# Fitting a helical minibinder to an anti-sigma factor antagonist

This site on an anti-sigma factor antagonist from Micromonosporaceae poses a problem of mixed chemistry. Exposed hydrophobic side chains lie beside serines, acidic residues and loop backbone. Covering the hydrophobic groups releases water favorably, but polar groups buried along with them need new hydrogen-bond partners.

Target sequence: MAFDCTIERQDDRLVVVPEGDIDVASAAAMRQVLQQIMDRREYHHIDVDMRAVTFLDSSGLGMFVAAHRAATARGVALRLIEPGPVVRMVLEVTNLNEVLTGTTAQPS

Starting binder, 81 residues: SPALRREERRLWAKSLEKVVRAIDENIERAGRIARKLDRGADQREVRREIFRRQVEFLRAALALRLEHQEALREARRRAAQ

Modelled complex:
Amino acid sequence: MAFDCTIERQDDRLVVVPEGDIDVASAAAMRQVLQQIMDRREYHHIDVDMRAVTFLDSSGLGMFVAAHRAATARGVALRLIEPGPVVRMVLEVTNLNEVLTGTTAQPS
Amino acid sequence: SPALRREERRLWAKSLEKVVRAIDENIERAGRIARKLDRGADQREVRREIFRRQVEFLRAALALRLEHQEALREARRRAAQ
């Protein structure tokens, strides 16, 4: 399964646009993209646009939870935005919607 | 009530911890399934297996959400006494 991801820059904000499934086969590649962005320390806001994501399993969820924690530790707000119906259902059932679609505390 | 708010936050944290454990358990299962591709398993069969594990994971997550909702109801009931 091929993983494809587009990155768009908007000042201090980066929008990451994955396409396809985020599962055991692609979660590591997605994690590496997010880690590389955070390692540059140029952005305080990372939005992951989920509208083209049609499947999200526990591997993807675990990766996003870990990425959100890493971003918080660095003072970076990482959010999932625009989830489609299936992703929305997964986030609601797992009670992770507030964690992953909300913002981290503002850096001072 | 400040005491109720503290208890609600505690219950939320406990629920999140249980969901994270369920995620970790399913990641280990998914890893075993994905390793079948390294041993020549059919990609379509692996995808079907991943989907079945996702359904099982979501059922477990729903059970945890219902457990959390019951704990919240109980806490609110005690606070109203």

All structures and binding outcomes here are computational predictions, and none comes from an experiment.

The binder meets the target with two helices. Each variant is built on the incumbent, the best design so far, and compared with it. Mutations are always in the binder.

## The binding face of the two helices

Aspartate in place of Ile23 is predicted to weaken binding greatly. In the incumbent, this first-helix isoleucine rests against the target's Ser58, whereas the variant has no reliable placement on the target. A likely reason is the cost of stripping water from a carboxylate where a hydrocarbon used to sit.

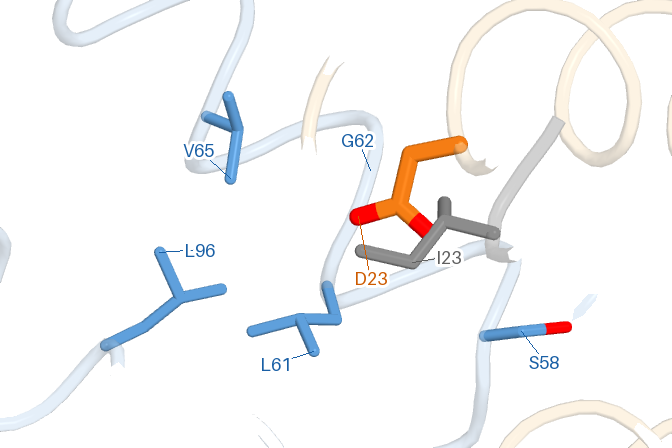
Aspartate (orange) in place of Ile23 (gray), with target residues including Ser58, Leu61 and Gly62 in blue. Only one of the repeated predictions is pictured each time, with dashes for its possible hydrogen bonds; the description keeps to bonds found in a majority of the models.

With proline in place of Leu58, predicted binding weakens sharply. The leucine reaches from the second helix to the target's Val93, and the modelled complex becomes uncertain after the mutation. Proline lacks the amide hydrogen that a helix needs, so it may distort the helix as well as remove a hydrophobic contact.

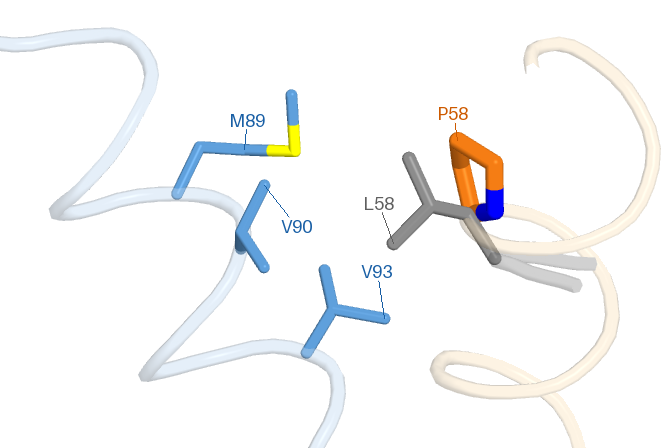
Proline in place of Leu58, overlaid on the incumbent's pose, near the target's Met89, Val90 and Val93.

Threonine in place of Gln54 is expected to weaken binding substantially. This second-helix glutamine lies against the target's Phe55 and Asp57 and hydrogen bonds to the backbone of Leu56 between them. No dependable pose emerges for the variant. Threonine is also polar, but probably too short to reach that backbone.

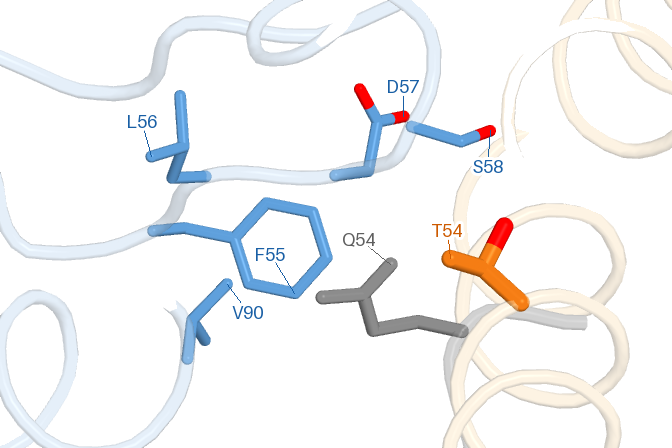
Threonine in place of Gln54, overlaid on the incumbent's pose, beside the target's Phe55, Leu56 and Asp57.

Asparagine in place of Leu16 weakens predicted binding, though less severely than the preceding mutations. The leucine, on the first helix, only grazes the target's Leu96, yet the variant cannot be placed with confidence. So light a contact explains little, and asparagine's poor fit in helices may contribute.

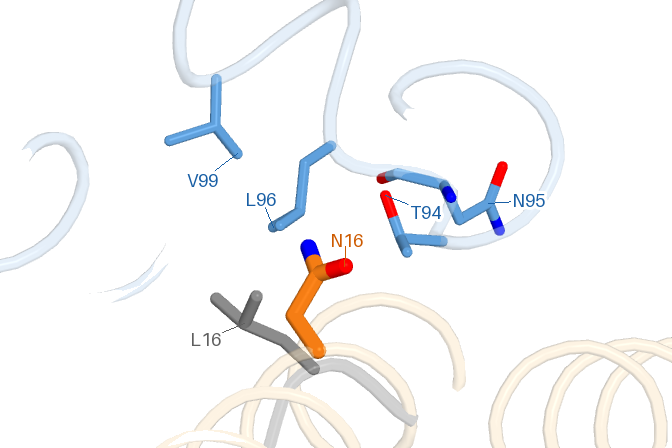
Asparagine in place of Leu16, near the target's Thr94, Asn95, Leu96 and Val99.

## The center and its flanks

Arginine in place of Ile50, together with glutamate in place of Arg65, is predicted to weaken binding severely. Both sit on the second helix, where Ile50 covers the target's Val24 and Phe55 and Arg65 hydrogen bonds to the backbone of the target's Glu92. The variant's pose is unresolved. One mutation puts charge on a hydrophobic patch and the other swaps a hydrogen-bond donor for an acid beside another acid, so either could be responsible.

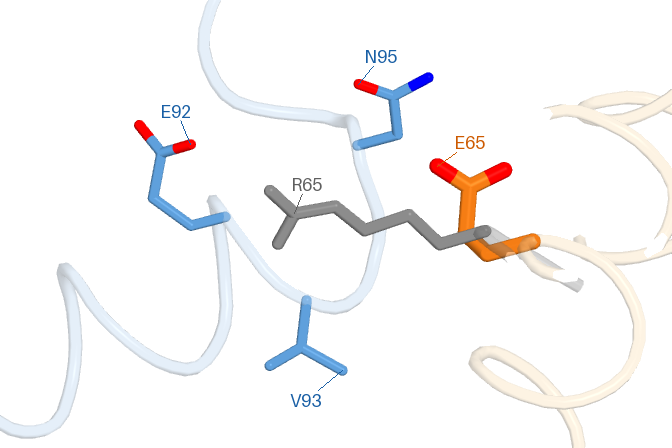
Glutamate in place of Arg65, overlaid on the incumbent's pose, with the target's Glu92, Val93 and Asn95.

The next variant has aspartate in place of Phe57 and phenylalanine in place of His68, and its computed binding is far weaker. On the incumbent's second helix, Phe57 nestles among the target's Ser58, Leu61 and Thr94, while His68 merely brushes the target's Asn95. The variant yields no trustworthy complex. Trading a central aromatic ring for a charge seems the likelier cause, although the pair is not separated.

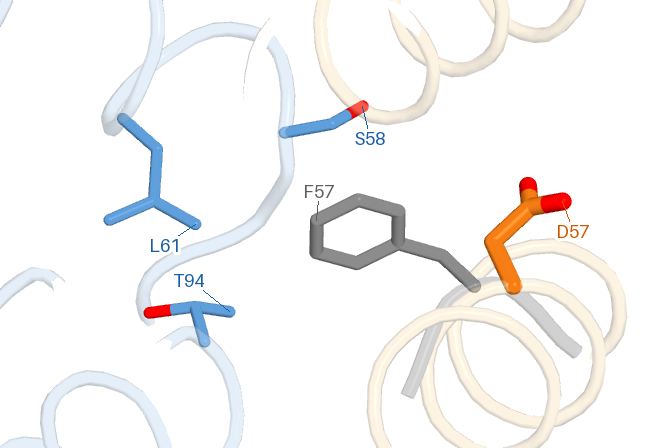
Aspartate in place of Phe57, overlaid on the incumbent's pose, among the target's Ser58, Leu61 and Thr94.

Combining tyrosine in place of Ala30 with valine in place of Ala61 greatly weakens modelled binding. Ala30 on the first helix meets the target's Val24, and Ala61 on the second meets its Val93 and Thr94. With the larger side chains, the binder's position is uncertain. Alanine lets a helix approach closely, so one or both replacements may lack room.

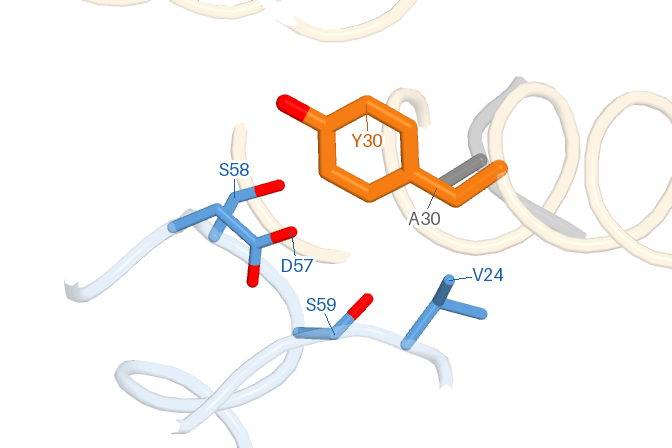
Tyrosine in place of Ala30, with the target's Val24, Asp57, Ser58 and Ser59.

Glycine in place of Ala34 and asparagine in place of His68 leave predicted binding essentially unchanged. Gly34, on the first helix, skims the target's Val24 as alanine does, and Asn68 loses histidine's faint touch on the target's Asn95. Elsewhere, the binder's Gln54 gains a hydrogen bond to the target's Ser58 backbone, and Arg65 gains one to its Asn95. Meanwhile, the binder's Asn26 loses its hydrogen bond to Ser58, and Ile27 leaves the target's Ser58 and Ser59. These shifts may cancel out, and the starting design remains the incumbent.

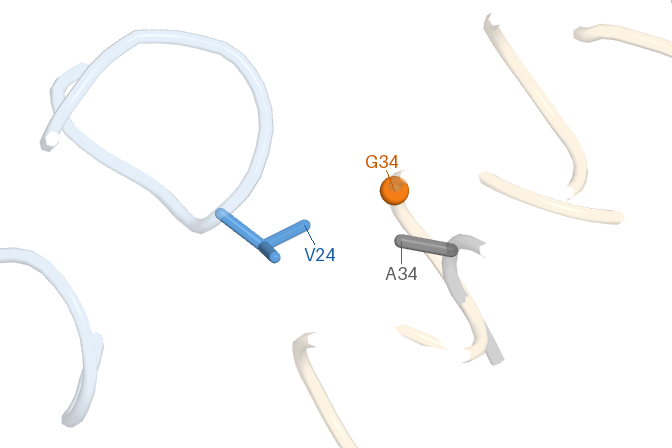
Glycine in place of Ala34, beside the target's Val24.

## Around the target's Phe55 and Ser58

Serine in place of Asn26, paired with methionine in place of Phe51, is predicted to strengthen binding greatly. On the first helix, Ser26 keeps the hydrogen bond to the target's Ser58 without pressing against it as asparagine does. On the second, Met51 settles against the target's Phe55, which Phe51 hardly reaches. The binder's Leu37 also meets the target's Ala25, and Arg47 forms salt bridges with its Asp21 and Asp23, while the binder's Ile23 loses contact with Ser58.

A smaller polar group and a flexible hydrophobic chain may let the helices seat better, but neither mutation can be credited alone. Both are carried forward in the new incumbent.

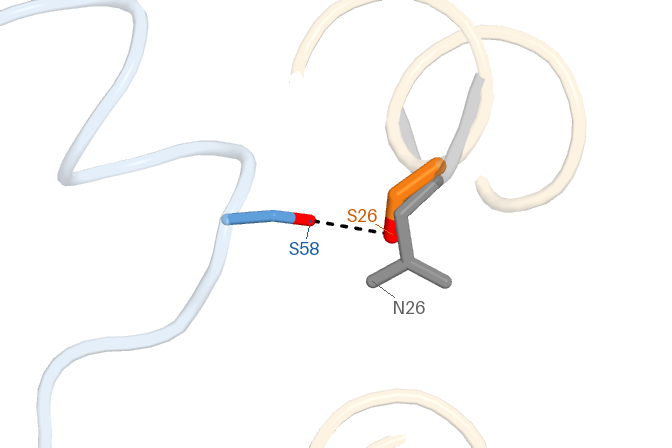
Serine in place of Asn26, beside the target's Ser58.

Tyrosine in place of Ile23 makes predicted binding much weaker. The isoleucine now leans on the target's Leu61, and the variant finds no convincing pose. Since both aspartate and tyrosine fare poorly here, the position appears to suit a nonpolar side chain of moderate size.

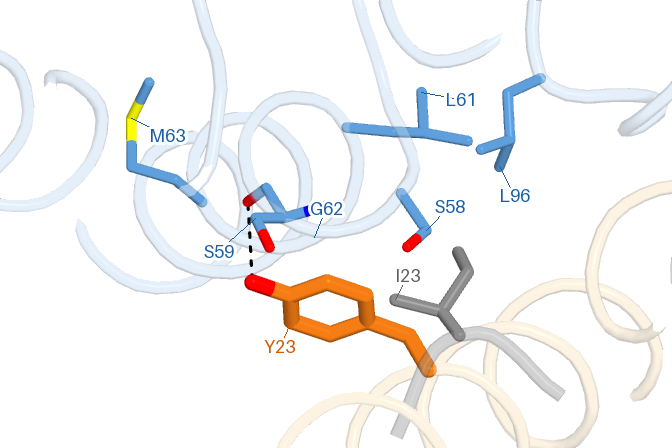
Tyrosine in place of Ile23, near the target's Ser58, Leu61, Gly62 and Leu96.

Binding is expected to weaken sharply with arginine in place of Gln54 and phenylalanine in place of Leu58. The incumbent's Gln54 lies along the target's Phe55 and Asp57 and hydrogen bonds to the backbone of its Leu56 and Ser58, while Leu58 touches the target's Met89. The variant's contacts cannot be read reliably. Arginine cannot reproduce glutamine's pairing of donor and acceptor, and phenylalanine may crowd its neighbors.

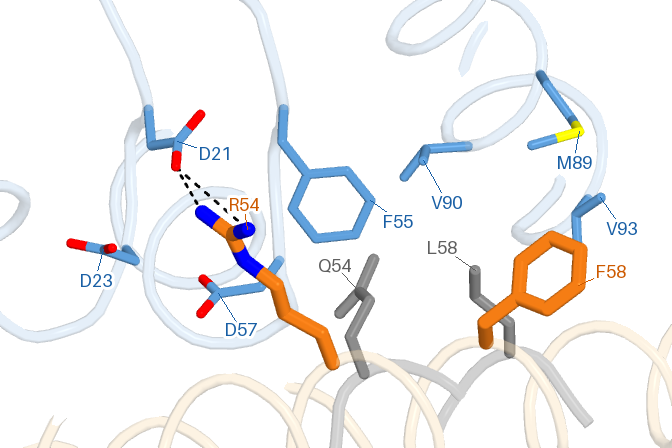
Arginine in place of Gln54 and phenylalanine in place of Leu58, with the target's Phe55, Asp57, Met89 and Val93.

Leucine in place of Ile50 plus methionine in place of Phe57 is predicted to weaken binding by a wide margin. Ile50 contacts the target's Asp23, Val24 and Phe55, and Phe57 still sits among its Ser58, Leu61 and Thr94. Both mutations preserve hydrophobic character, yet no well-defined complex results, suggesting that shape matters at one or both positions.

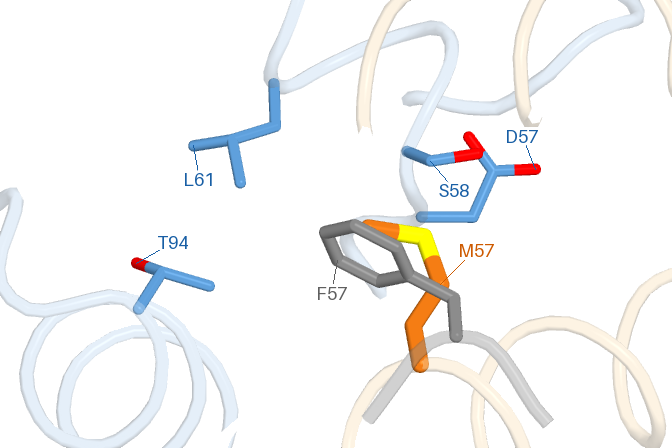
Methionine in place of Phe57, overlaid on the incumbent's pose, with the target's Asp57, Ser58, Leu61 and Thr94.

With serine in place of Arg5 and leucine in place of Gln54, computed binding is far weaker. Arg5, early in the first helix, has no lasting contact with the target, whereas Gln54 bonds to the target's backbone. The variant's placement is doubtful. Leucine's side chain cannot make those hydrogen bonds, an explanation that also fits the threonine result, though an effect of Ser5 cannot be excluded.

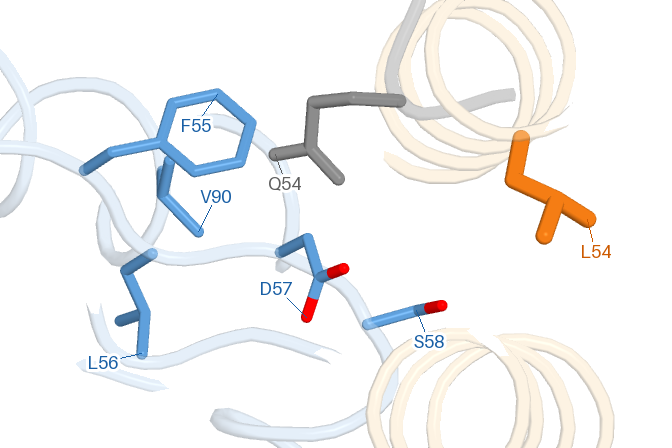
Leucine in place of Gln54, overlaid on the incumbent's pose, beside the target's Phe55, Leu56, Asp57 and Ser58.

## Near the target's Ser59, Glu92 and Val24

Alanine in place of Ile27 and lysine in place of Arg65 together strengthen predicted binding. Ala27, on the first helix, keeps the contact with the target's Ser59 and adds a backbone hydrogen bond to its Ser58, perhaps because a smaller side chain allows a closer approach. Lys65 retains the hydrogen bond to the target's Glu92 backbone, gives up arginine's contact with Val93, and rests against Asn95 instead of hydrogen bonding to it.

The binder's Ala34 takes over from Ile33 against the target's Val24, while Leu37 leaves the target's Ala25 and Arg47 loses its salt bridge to Asp21. The two mutations share the result, and this variant becomes the incumbent.

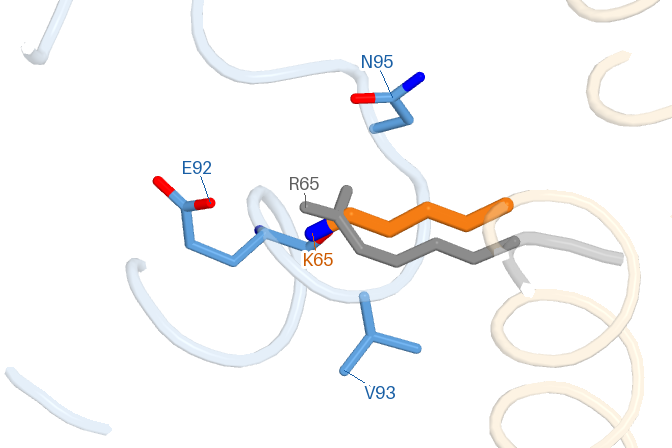
Lysine in place of Arg65, with the target's Glu92, Val93 and Asn95.

Tyrosine in place of Ala27 is predicted to weaken binding greatly. It still touches the target's Ser59, but the backbone hydrogen bond to Ser58 disappears. The binder's Ala34 comes off the target's Val24, while Ile50 gains contact with Val24 and Phe55. The bulky ring plausibly props the first helix away from the surface.

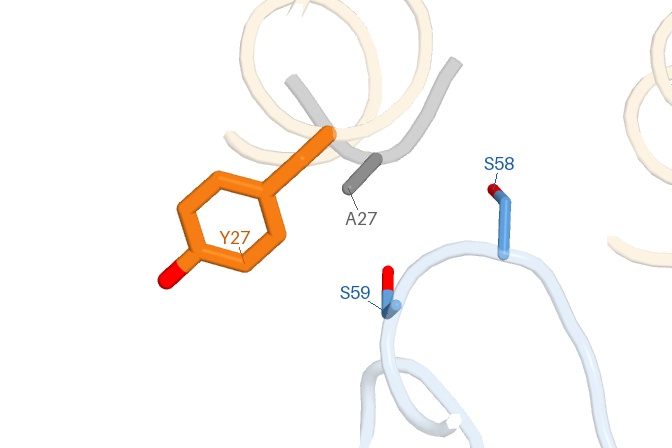
Tyrosine in place of Ala27, beside the target's Ser58 and Ser59.

Placing tyrosine in place of both Ser26 and Lys65 weakens modelled binding severely. Ser26 hydrogen bonds to the target's Ser58, and Lys65 engages its Glu92 and Asn95. The variant has no credible bound arrangement. A ring may be too large at position 26, and position 65 loses a positive charge near an acid, but their shares are unknown.

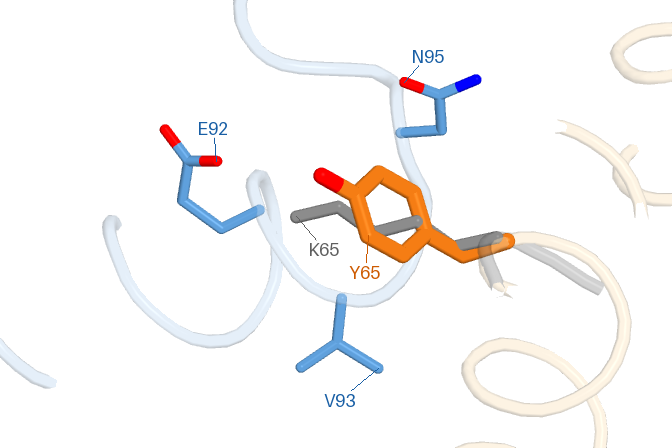
Tyrosine in place of Lys65, near the target's Glu92, Val93 and Asn95.

Leucine in place of Ile50, this time alone, is predicted to strengthen binding, and it is carried forward. Both side chains only graze the target's Val24, so the contacts do not explain the gain. The result suggests that methionine at position 57 drives the earlier paired loss, although the incumbent has changed since then.

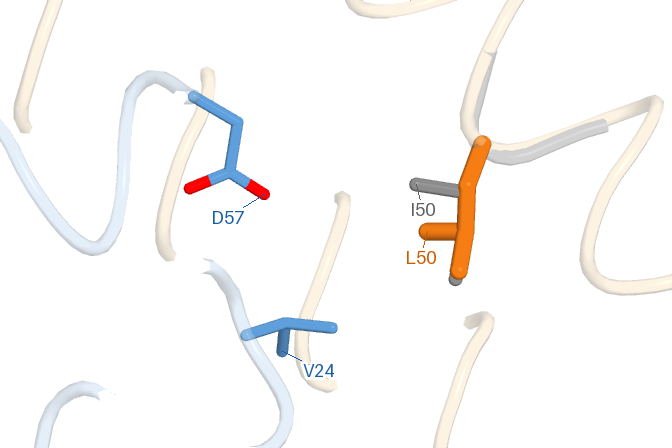
Leucine in place of Ile50, with the target's Val24 and Asp57.

## The whole interface

The best design overall carries Ser26, Ala27, Leu50, Met51 and Lys65, and is predicted to bind far more strongly than the start, with a confidently modelled interface.

Final sequence: SPALRREERRLWAKSLEKVVRAIDESAERAGRIARKLDRGADQREVRRELMRRQVEFLRAALALKLEHQEALREARRRAAQ

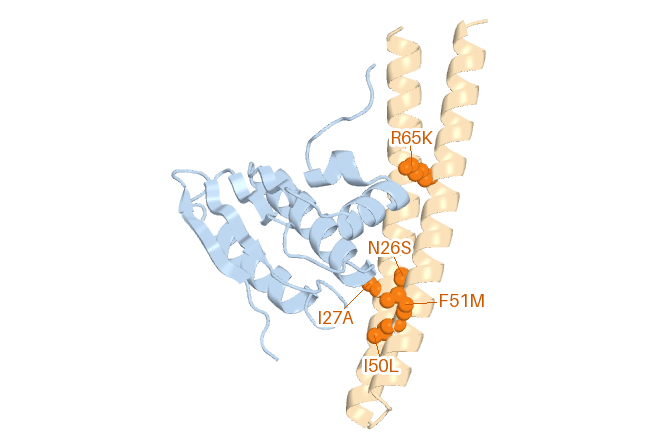
The final complex, with the target pale blue, the binder pale orange and side chains that differ from the start as orange spheres.

The predictions favor a binder that sets precise hydrogen bonds within a hydrophobic face. On the second helix, that means glutamine at 54 for the target's Leu56 and Ser58 backbone, phenylalanine at 57 against its Leu61 and Thr94, and leucine at 58 against its Met89 and Val93. Leucine is preferred to isoleucine at 50 in the final setting. Methionine at 51 covers the target's Phe55, and lysine at 65 forms a salt bridge with its Glu92, though each is supported only as half of a pair.

On the first helix, the predictions favor aliphatic side chains at 16 and 23, and small ones at 26, 27 and probably 30, where the binder passes the target's Ser58, Ser59 and Val24. The binder's Trp12 and Val19 cover the area around the target's Asn95 and Leu96 but remain untested. The computed results argue against charge on the hydrophobic contacts, proline within the helix, bulky rings facing the target's serines, and any replacement that gives up Gln54's hydrogen bonds.